# Editing a minibinder against a nuclear transport factor 2 family protein

The starting design is a 71-residue minibinder with four helices, and its target is a nuclear transport factor 2 family protein from Betaproteobacteria. Every structure and binding outcome described here comes from computation, not measurement.

Target sequence: MPSPEQVVQAQLDAYNARDLDALLACYAADACMYAYPATLVAQGHAAIRERMRLRFAEPDLHAELRRRVVLGEVVIDDEIVTRNFPEGRGTQAMTMIYRVADGRIIDASVIAGTPVLDER

Starting binder sequence: MSKKEKTIEEIAAEYLKSLLKLQGISEEEAEEAAEYLIEKYGEKIYSLLAQDDAEFIEEIIKEAKEFLKNR

The predicted pose of the binder on its target:
Amino acid sequence: MPSPEQVVQAQLDAYNARDLDALLACYAADACMYAYPATLVAQGHAAIRERMRLRFAEPDLHAELRRRVVLGEVVIDDEIVTRNFPEGRGTQAMTMIYRVADGRIIDASVIAGTPVLDER
Amino acid sequence: MSKKEKTIEEIAAEYLKSLLKLQGISEEEAEEAAEYLIEKYGEKIYSLLAQDDAEFIEEIIKEAKEFLKNR
Repeated sequence: MPSPEQVVQAQLDAYNARDLDALLACYAADACMYAYPATLVAQGHAAIRERMRLRFAEPDLHAELRRRVVLGEVVIDDEIVTRNFPEGRGTQAMTMIYRVADGRIIDASVIAGTPVLDER
Repeated sequence: MSKKEKTIEEIAAEYLKSLLKLQGISEEEAEEAAEYLIEKYGEKIYSLLAQDDAEFIEEIIKEAKEFLKNR
């Protein structure tokens, strides 16, 4: 059974590969995703798929892991994500808080920073 | 030219409906409310949804419920 850190790394790799099936395999069947602190944005594989399809439509999408903290079954990833906003390409700091049980992510919370657009 | 691929607009609309259904709104009502919200915000709703801003998401849920109550 993979460790919490191994599961979260597999999720990040799937995200950067835009591999929906591999990404969903990292999540429990009834996993919940939140916009921090408690706004439910997806529950279950079908809803997570629809959410990720929107993100995966961005041609320059890439999440760079800056720092990871592992606290038992909780993994916190501090990321810089390259995004395609309507206003142009830019970056956004993102903190992800994952709770892992039985080798699967059961909760994920997103703390999104203010986007910074590329100028040059 | 593939008709099987969803446009960004279609993908965003499905995600918006998914958010509304999490609130106990029926599939049919979610369709109606999503159409209203997309009309109100225009294309920028797609970018705003993708930002995962809790305050914005809570606001559009509130607006959807008000629309359905008053239609």

The binder's first helix lays Ile11, Glu14 and Tyr15 against a target helix bearing Glu50, Arg51, Arg53 and Leu54, while its Leu19 and Leu22 reach the strand from Leu40 to Gln43. Binder Ser47 and Ala50, in the third helix, meet target Pro86 and Leu54 respectively. Binder Asp52, in the following loop, forms salt bridges with target Arg51 and Arg55, and the fourth helix rests on target Ala35 and Thr39.

All edits are to the binder. Each variant is built from and compared with the reference, the best design so far, which is initially the starting design.

## Glu14Tyr, Tyr15Phe and Ile57Val

With Glu14Tyr, Tyr15Phe and Ile57Val, the variant ranks far lower. In the reference, these positions touch target Glu50, the Arg51/Leu54 pair and Thr39, respectively. The variant cannot be placed reliably, so the effects of adding a ring, removing a hydroxyl and trimming a methyl group remain unresolved.

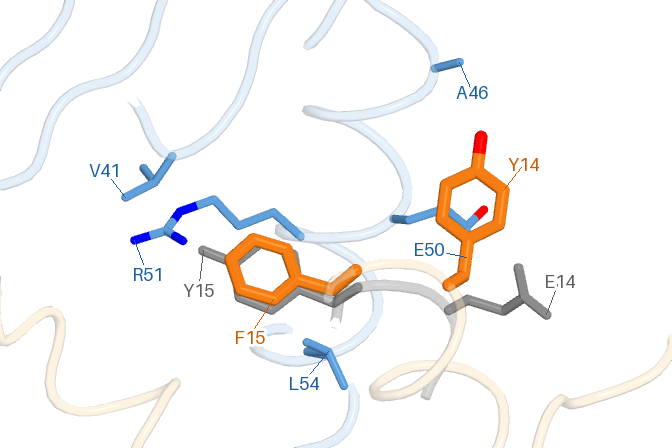
Tyr15Phe and Glu14Tyr near target Glu50, Arg51 and Leu54, with old side chains gray, new ones orange and target residues blue. These views use one predicted model apiece and draw its polar contacts as dashes; the discussion ignores those that don't recur across predictions.

## Lys6Ile, Ile8Leu, Tyr15Glu and Ile57Ala

Combining Lys6Ile, Ile8Leu, Tyr15Glu and Ile57Ala gives a poorer predicted binder. Ile6 removes a positive charge near target Arg53, and Leu8 reaches target Pro86. However, Glu15 only grazes target Arg51 and Leu54, and Ala57 nearly loses target Thr39. The lost nonpolar packing may outweigh the gains.

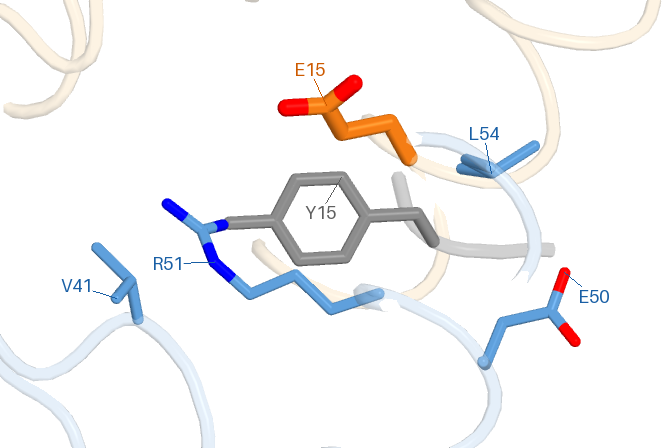
Tyr15Glu beside target Arg51 and Leu54.

## Ala12Leu

Ala12Leu leaves the ranking essentially unchanged. Both side chains only brush target Leu54, so the extra hydrophobic bulk appears to find little to cover. The edit is not kept.

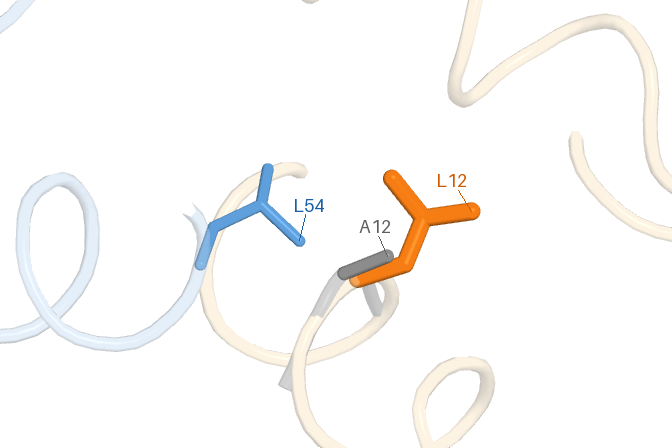
Ala12Leu and target Leu54.

## Ala54Arg

Ala54Arg is computed to be unfavorable. The fourth-helix alanine sits against target Ala35, whereas arginine lies on target Thr39. Binder Ile57 moves from Thr39 to Val41, and binder Tyr15 and Leu22 lose target Leu54 and Gln43, respectively. A long, charged side chain here seems to disturb how the binder seats.

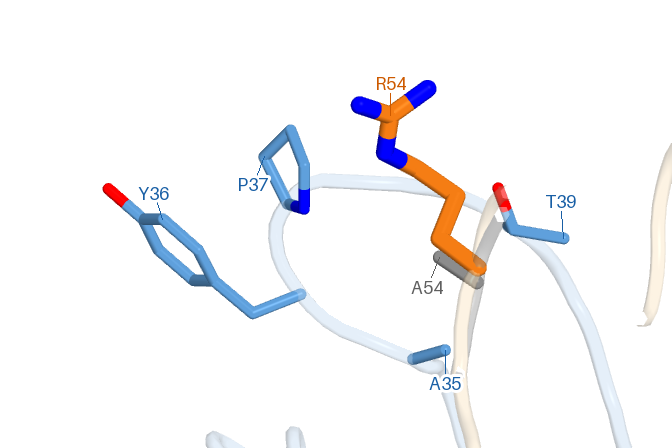
Ala54Arg with target Ala35, Tyr36, Pro37 and Thr39.

## Tyr15Ile, Leu19Ser and Tyr41Phe

The calculation disfavors Tyr15Ile, Leu19Ser and Tyr41Phe together. No dependable pose emerges. Serine gives up the hydrophobic side chain that covered target Val41, a plausible cost, but the ring on target Leu54 goes too. Binder Tyr41 had no persistent target contact.

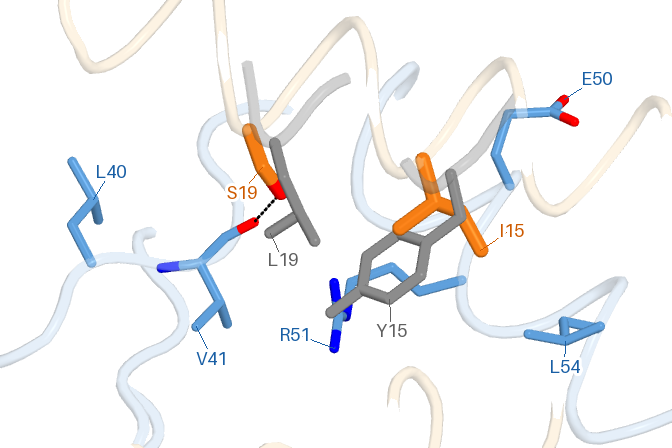
Tyr15Ile and Leu19Ser near target Val41, Arg51 and Leu54.

## Glu14Asp

Glu14Asp is predicted to stabilize the complex. Glutamate packs against target Glu50, and the shorter aspartate keeps a negative charge close to that same acid. Since like charges repel, the contacts do not explain the gain. This variant becomes the reference.

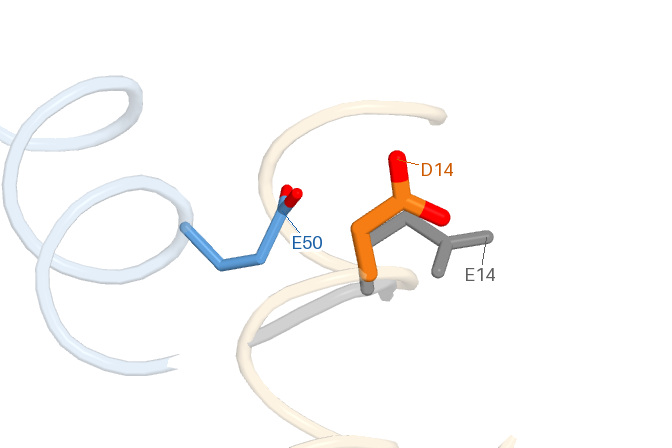
Glu14Asp beside target Glu50.

## Tyr15Ser

Tyr15Ser makes a much poorer predicted binder. The tyrosine spans target Glu50, Arg51 and Leu54, while serine scarcely reaches Leu54. Binder Ile57 gains contact with target Val41, but in this setting the ring's packing apparently goes unreplaced.

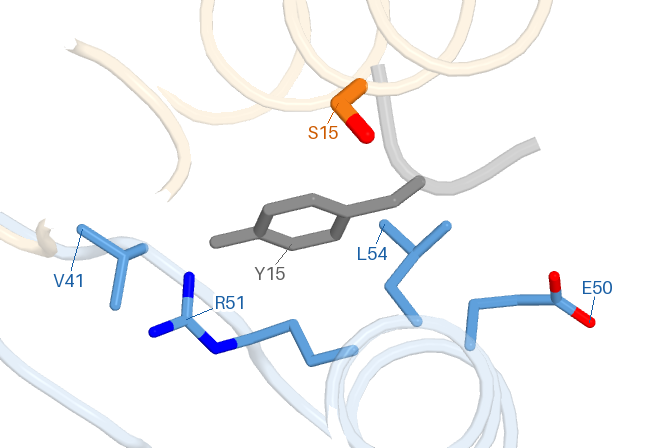
Tyr15Ser facing target Glu50, Arg51 and Leu54.

## Ser18Arg, Asp52Glu and Ile57Thr

Ser18Arg, Asp52Glu and Ile57Thr are together strongly disfavored by the calculation. The binding arrangement becomes uncertain. The edits add bulk beside target Glu50, lengthen the acid that paired with target Arg51 and Arg55, and put a polar group where isoleucine met target Thr39. Any of these could contribute.

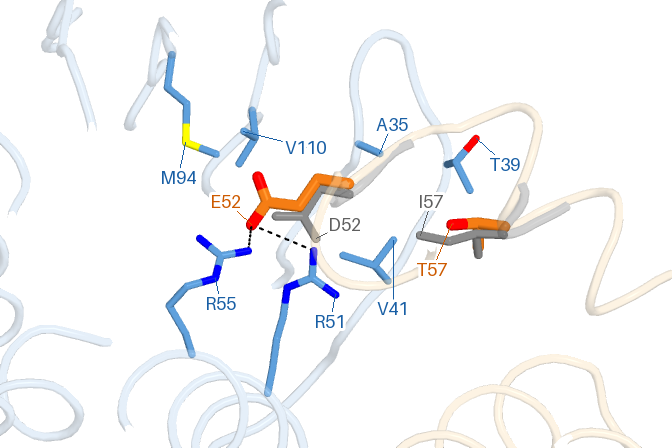
Asp52Glu and Ile57Thr with target Thr39, Arg51, Arg55 and Val110.

## Tyr15Ser, Leu22Ala, Gln23Asn and Ala50Gln

The variant carrying Tyr15Ser, Leu22Ala, Gln23Asn and Ala50Gln ranks higher. Ser15 makes only glancing contact, and Ala22 retains just Leu40 of the target strand. Asn23, unlike the glutamine, hydrogen-bonds to the backbone of target Leu40. Gln50 keeps alanine's packing on target Leu54 and its backbone hydrogen bonds to Arg55 and Arg83, adding a side-chain bond to Arg55.

Elsewhere, binder Ile11 reaches target Glu50, Ser18 hydrogen-bonds to it, and Ala12 settles against target Leu54. Tyr15Ser was costly alone, so its partners evidently change what that position needs, perhaps through the new hydrogen bonds. All four edits enter the reference.

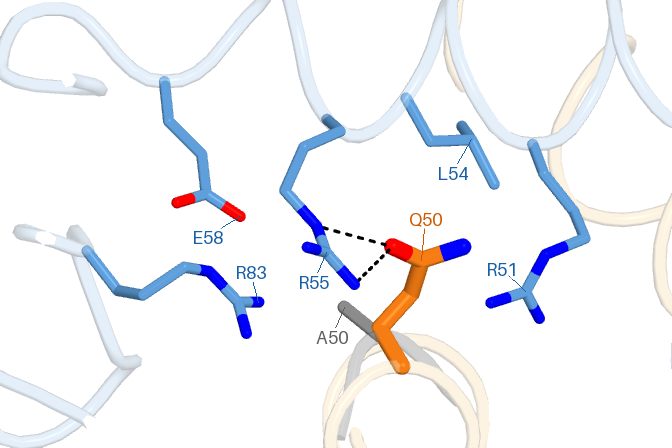
Ala50Gln among target Arg51, Leu54, Arg55 and Arg83.

## Ala12Gly

Ala12Gly is predicted to destabilize the complex. Without the methyl group, contact with target Leu54 becomes marginal, and binder Ile11 loses target Glu50, although binder Gln50 gains a bond to the Arg51 backbone. Reduced packing and glycine's low helix propensity may both matter in this background.

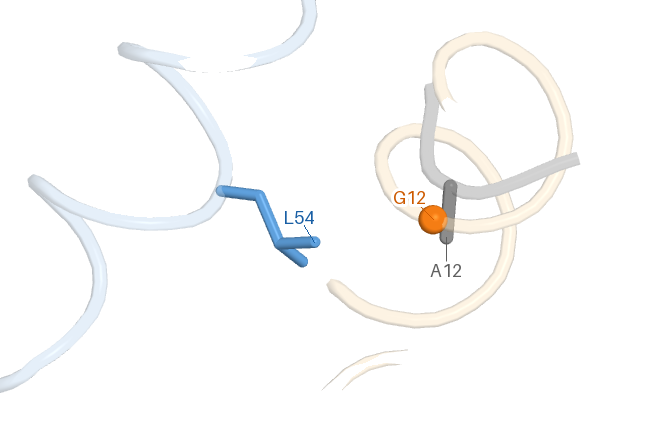
Ala12Gly next to target Leu54.

## Ile11Asn, Ala12Tyr, Asp14Lys and Ser18Lys

A far lower ranking follows Ile11Asn, Ala12Tyr, Asp14Lys and Ser18Lys. Lysines might seem suited to target Glu50, yet no trustworthy pose is found. The set also replaces the hydrophobic isoleucine on target Arg53 and Leu54 and puts a ring in alanine's place, so charge pairing is not tested separately.

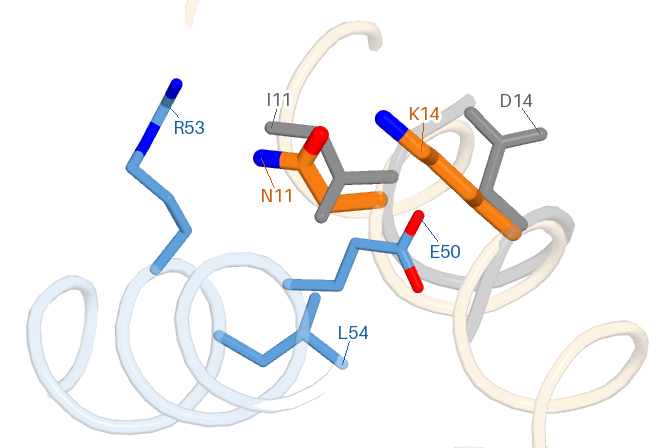
Ile11Asn and Asp14Lys near target Glu50, Arg53 and Leu54, with the variant laid onto the reference's pose.

## Ile11Tyr, Asn23Pro, Gln50Ile and Glu58Tyr

Ile11Tyr, Asn23Pro, Gln50Ile and Glu58Tyr are jointly computed to be highly unfavorable. The variant's placement is unresolved. Besides enlarging position 11, the edits replace the side chains that hydrogen-bonded to target Leu40, Arg55 and Thr39, and proline may distort the first helix.

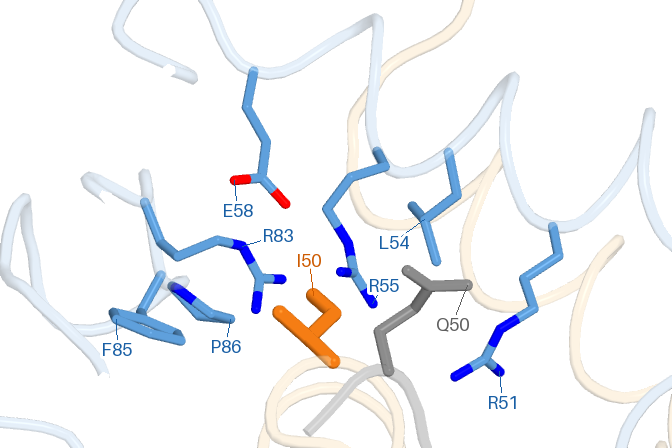
Gln50Ile with target Leu54, Arg55 and Arg83.

## Lys21Glu

On its own, Lys21Glu ranks far lower. Neither side chain touches the target consistently. Binder Ile11 and Ser18 lose their contacts with target Glu50, and binder Lys6 approaches the like-charged Arg53. The charge reversal may act indirectly, but the contacts give no clear cause.

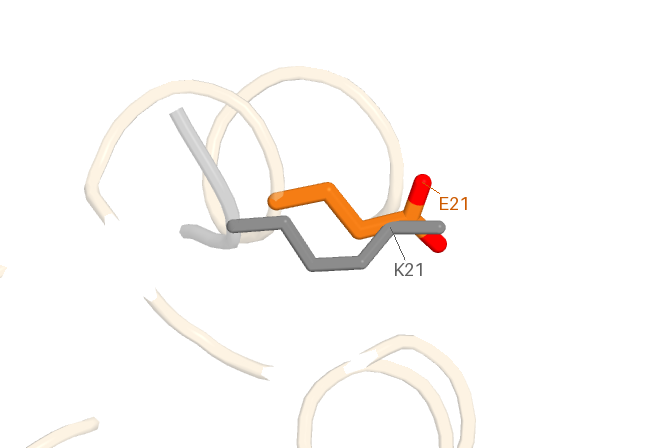
Lys21Glu, with no target residue close enough to be drawn.

## Ala12Phe, Asp14Tyr and Ser15His

Introducing Ala12Phe, Asp14Tyr and Ser15His yields a much poorer predicted binder. Rings replace small side chains facing target Glu50 and Leu54. Crowding is conceivable, though it cannot be confirmed without a reliable pose.

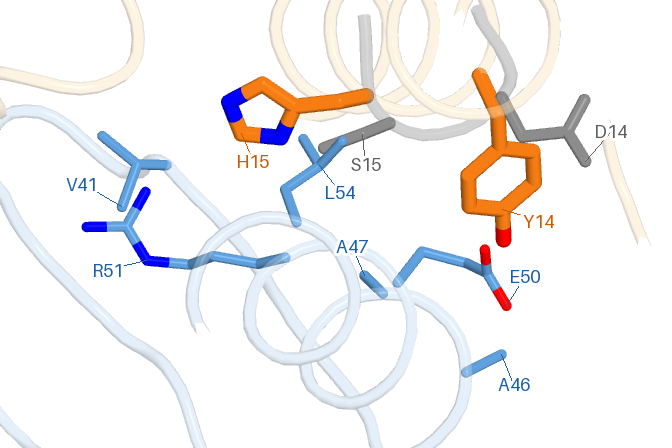
Ser15His and Asp14Tyr near target Glu50, Arg51 and Leu54.

## Glu5Asn, Asp14Glu and Ser15Tyr

Glu5Asn, Asp14Glu and Ser15Tyr are predicted to destabilize the complex greatly. Position 5 stays clear of the target, and Glu14 still touches target Glu50. The restored tyrosine packs on target Glu50 and Arg51 and hydrogen-bonds to Arg51 and the Val41 backbone. Meanwhile, binder Ile11 and Ser18 lose Glu50, and binder Gln51 loses its backbone bond to target Gln92. Added contacts at one position do not guarantee a better overall fit.

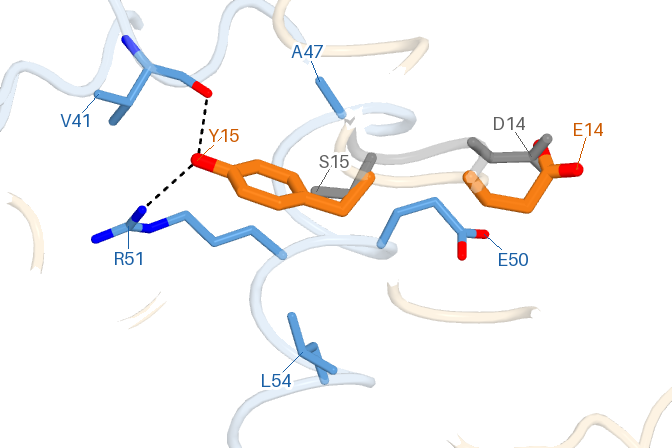
Ser15Tyr and Asp14Glu with target Val41, Glu50 and Arg51.

## Asp14Arg, Ser18Ile, Ala22Phe and Ile61Leu

The calculation heavily disfavors Asp14Arg, Ser18Ile, Ala22Phe and Ile61Leu as a group. It settles on no clear arrangement. Larger side chains face target Glu50 and Leu40, and Ile18 cannot make serine's hydrogen bond, either of which might matter. Binder Ile61 only skimmed target Thr39.

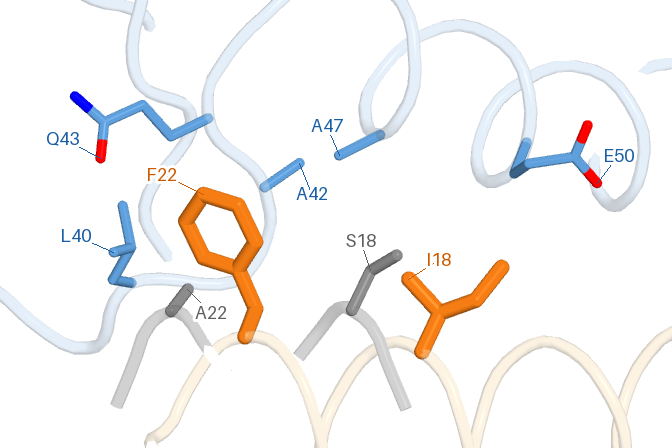
Ala22Phe and Ser18Ile near target Leu40, Gln43 and Glu50.

## Asp14Pro, Ser15Asn, Leu19Phe and Ala54Pro

With Asp14Pro, Ser15Asn, Leu19Phe and Ala54Pro, the design ranks much lower. The prolines retain contact with target Glu50 and Ala35, and Asn15 gains packing and a bond to the target Arg51 backbone. Phe19, however, hardly touches the target Val41 that leucine covered, and binder Ile57 loses it too. Poorer strand coverage and proline strain within the first helix are possible causes.

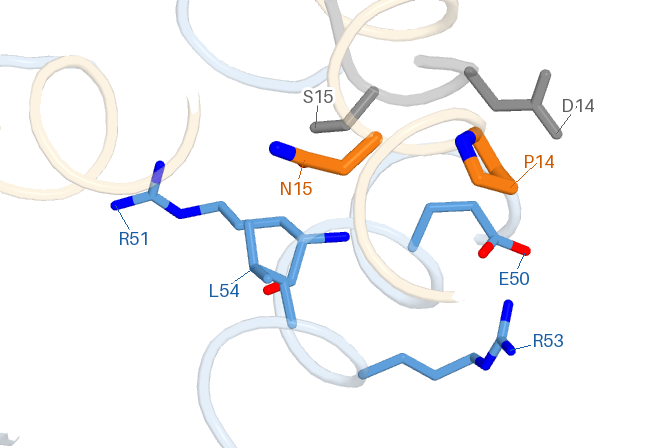
Ser15Asn and Asp14Pro along target Glu50, Arg51, Arg53 and Leu54.

## Ala12Gly, Lys21Glu and Ser47Met

Together, Ala12Gly, Lys21Glu and Ser47Met make a better predicted binder. Gly12 again only brushes target Leu54, Glu21 stays off the target, and binder Ile11 and Ser18 again lose target Glu50. Met47 takes over serine's contact with target Pro86, binder Lys44 joins it there, and binder Ser15 now packs on Leu54.

Methionine's flexible, nonpolar chain should suit a proline ring. Because the other two edits were each unfavorable alone, it is a plausible source of the gain, but it is never tested by itself. All three are carried forward.

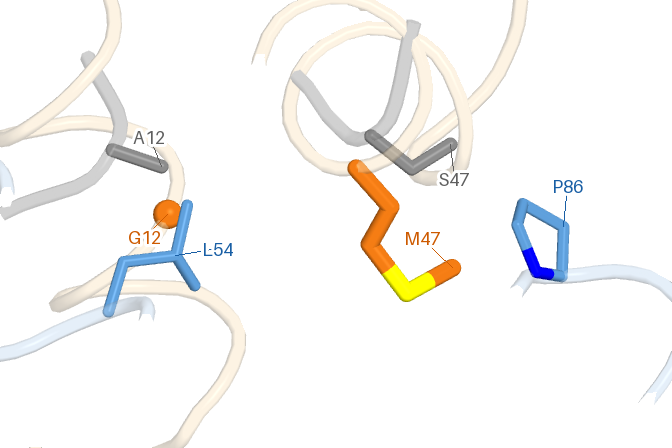
Ser47Met and Ala12Gly with target Pro86 and Leu54.

## Ile11Thr, Lys44Tyr and Asp52Glu

The combination of Ile11Thr, Lys44Tyr and Asp52Glu is computed to be very unfavorable. Thr11 still meets target Arg53 and Leu54, though with less nonpolar surface. Glu52 preserves the salt bridges and additionally reaches target Ala112. Tyr44 loses lysine's contact with target Pro86, and binder Gln51 loses target Pro115. Thinner packing on these loops may contribute, as may the longer acid.

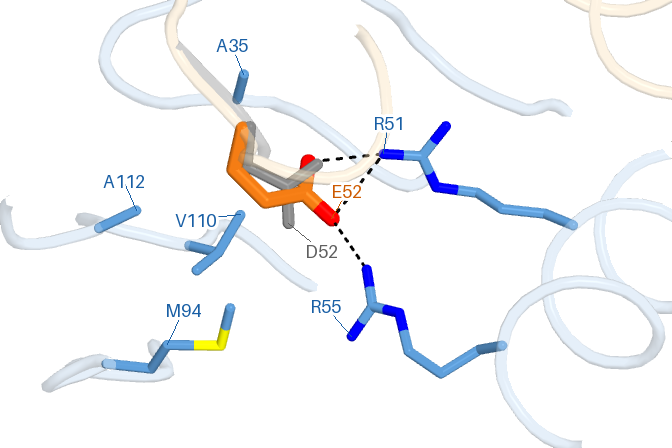
Asp52Glu among target Arg51, Arg55, Val110 and Ala112.

## The final design

The best design carries Ala12Gly, Glu14Asp, Tyr15Ser, Lys21Glu, Leu22Ala, Gln23Asn, Ser47Met and Ala50Gln. It ranks far higher than the starting design, and its interface is predicted with confidence.

Final binder sequence: MSKKEKTIEEIGADSLKSLLEANGISEEEAEEAAEYLIEKYGEKIYMLLQQDDAEFIEEIIKEAKEFLKNR

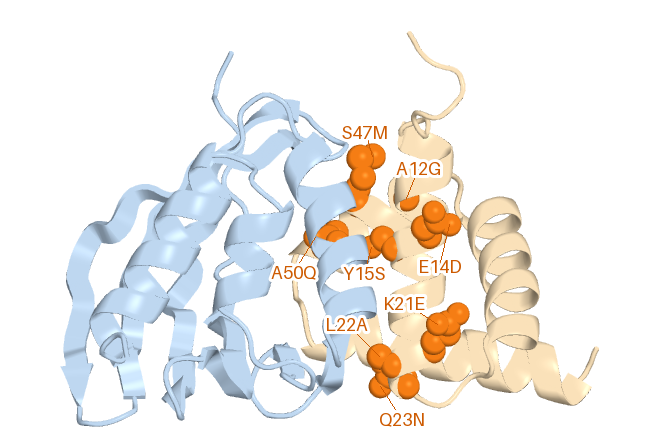
The final complex, with the target pale blue, the binder pale orange and side chains that differ from the start shown as orange spheres.

## What this target wants from a binder

The predictions favor nonpolar cover for target Leu54, Val41 and Pro86. Binder Ile11 and Tyr46 lie on Leu54, Leu19 on Val41, and Met47, Leu48 and the chain of Lys44 on Pro86. In the fourth helix, they favor a small residue at 54 against target Ala35, with hydrophobic Ile57 and hydrogen-bonding Glu58 on Thr39.

The favored polar contacts center on binder positions 50 to 52. Gln50 hydrogen-bonds to target Arg51, Arg55 and Arg83, Gln51 bonds through its backbone to Gln92, and Asp52 pairs with Arg51 and Arg55. Binder Asn23 adds a bond to the target Leu40 backbone. Most of these preferences are inferred from retained contacts and combined edits, whereas the advantage of aspartate over glutamate at 14 is isolated, though unexplained.

The calculations argue against arginine at binder position 54, and against sets of edits that introduce helix prolines, crowd the face opposite target Glu50 or strip away hydrogen-bonding side chains. Serine at 15, glycine at 12 and glutamate at 21 are each disfavored alone yet all appear in the best design, so each is best judged together with the edits that accompany it.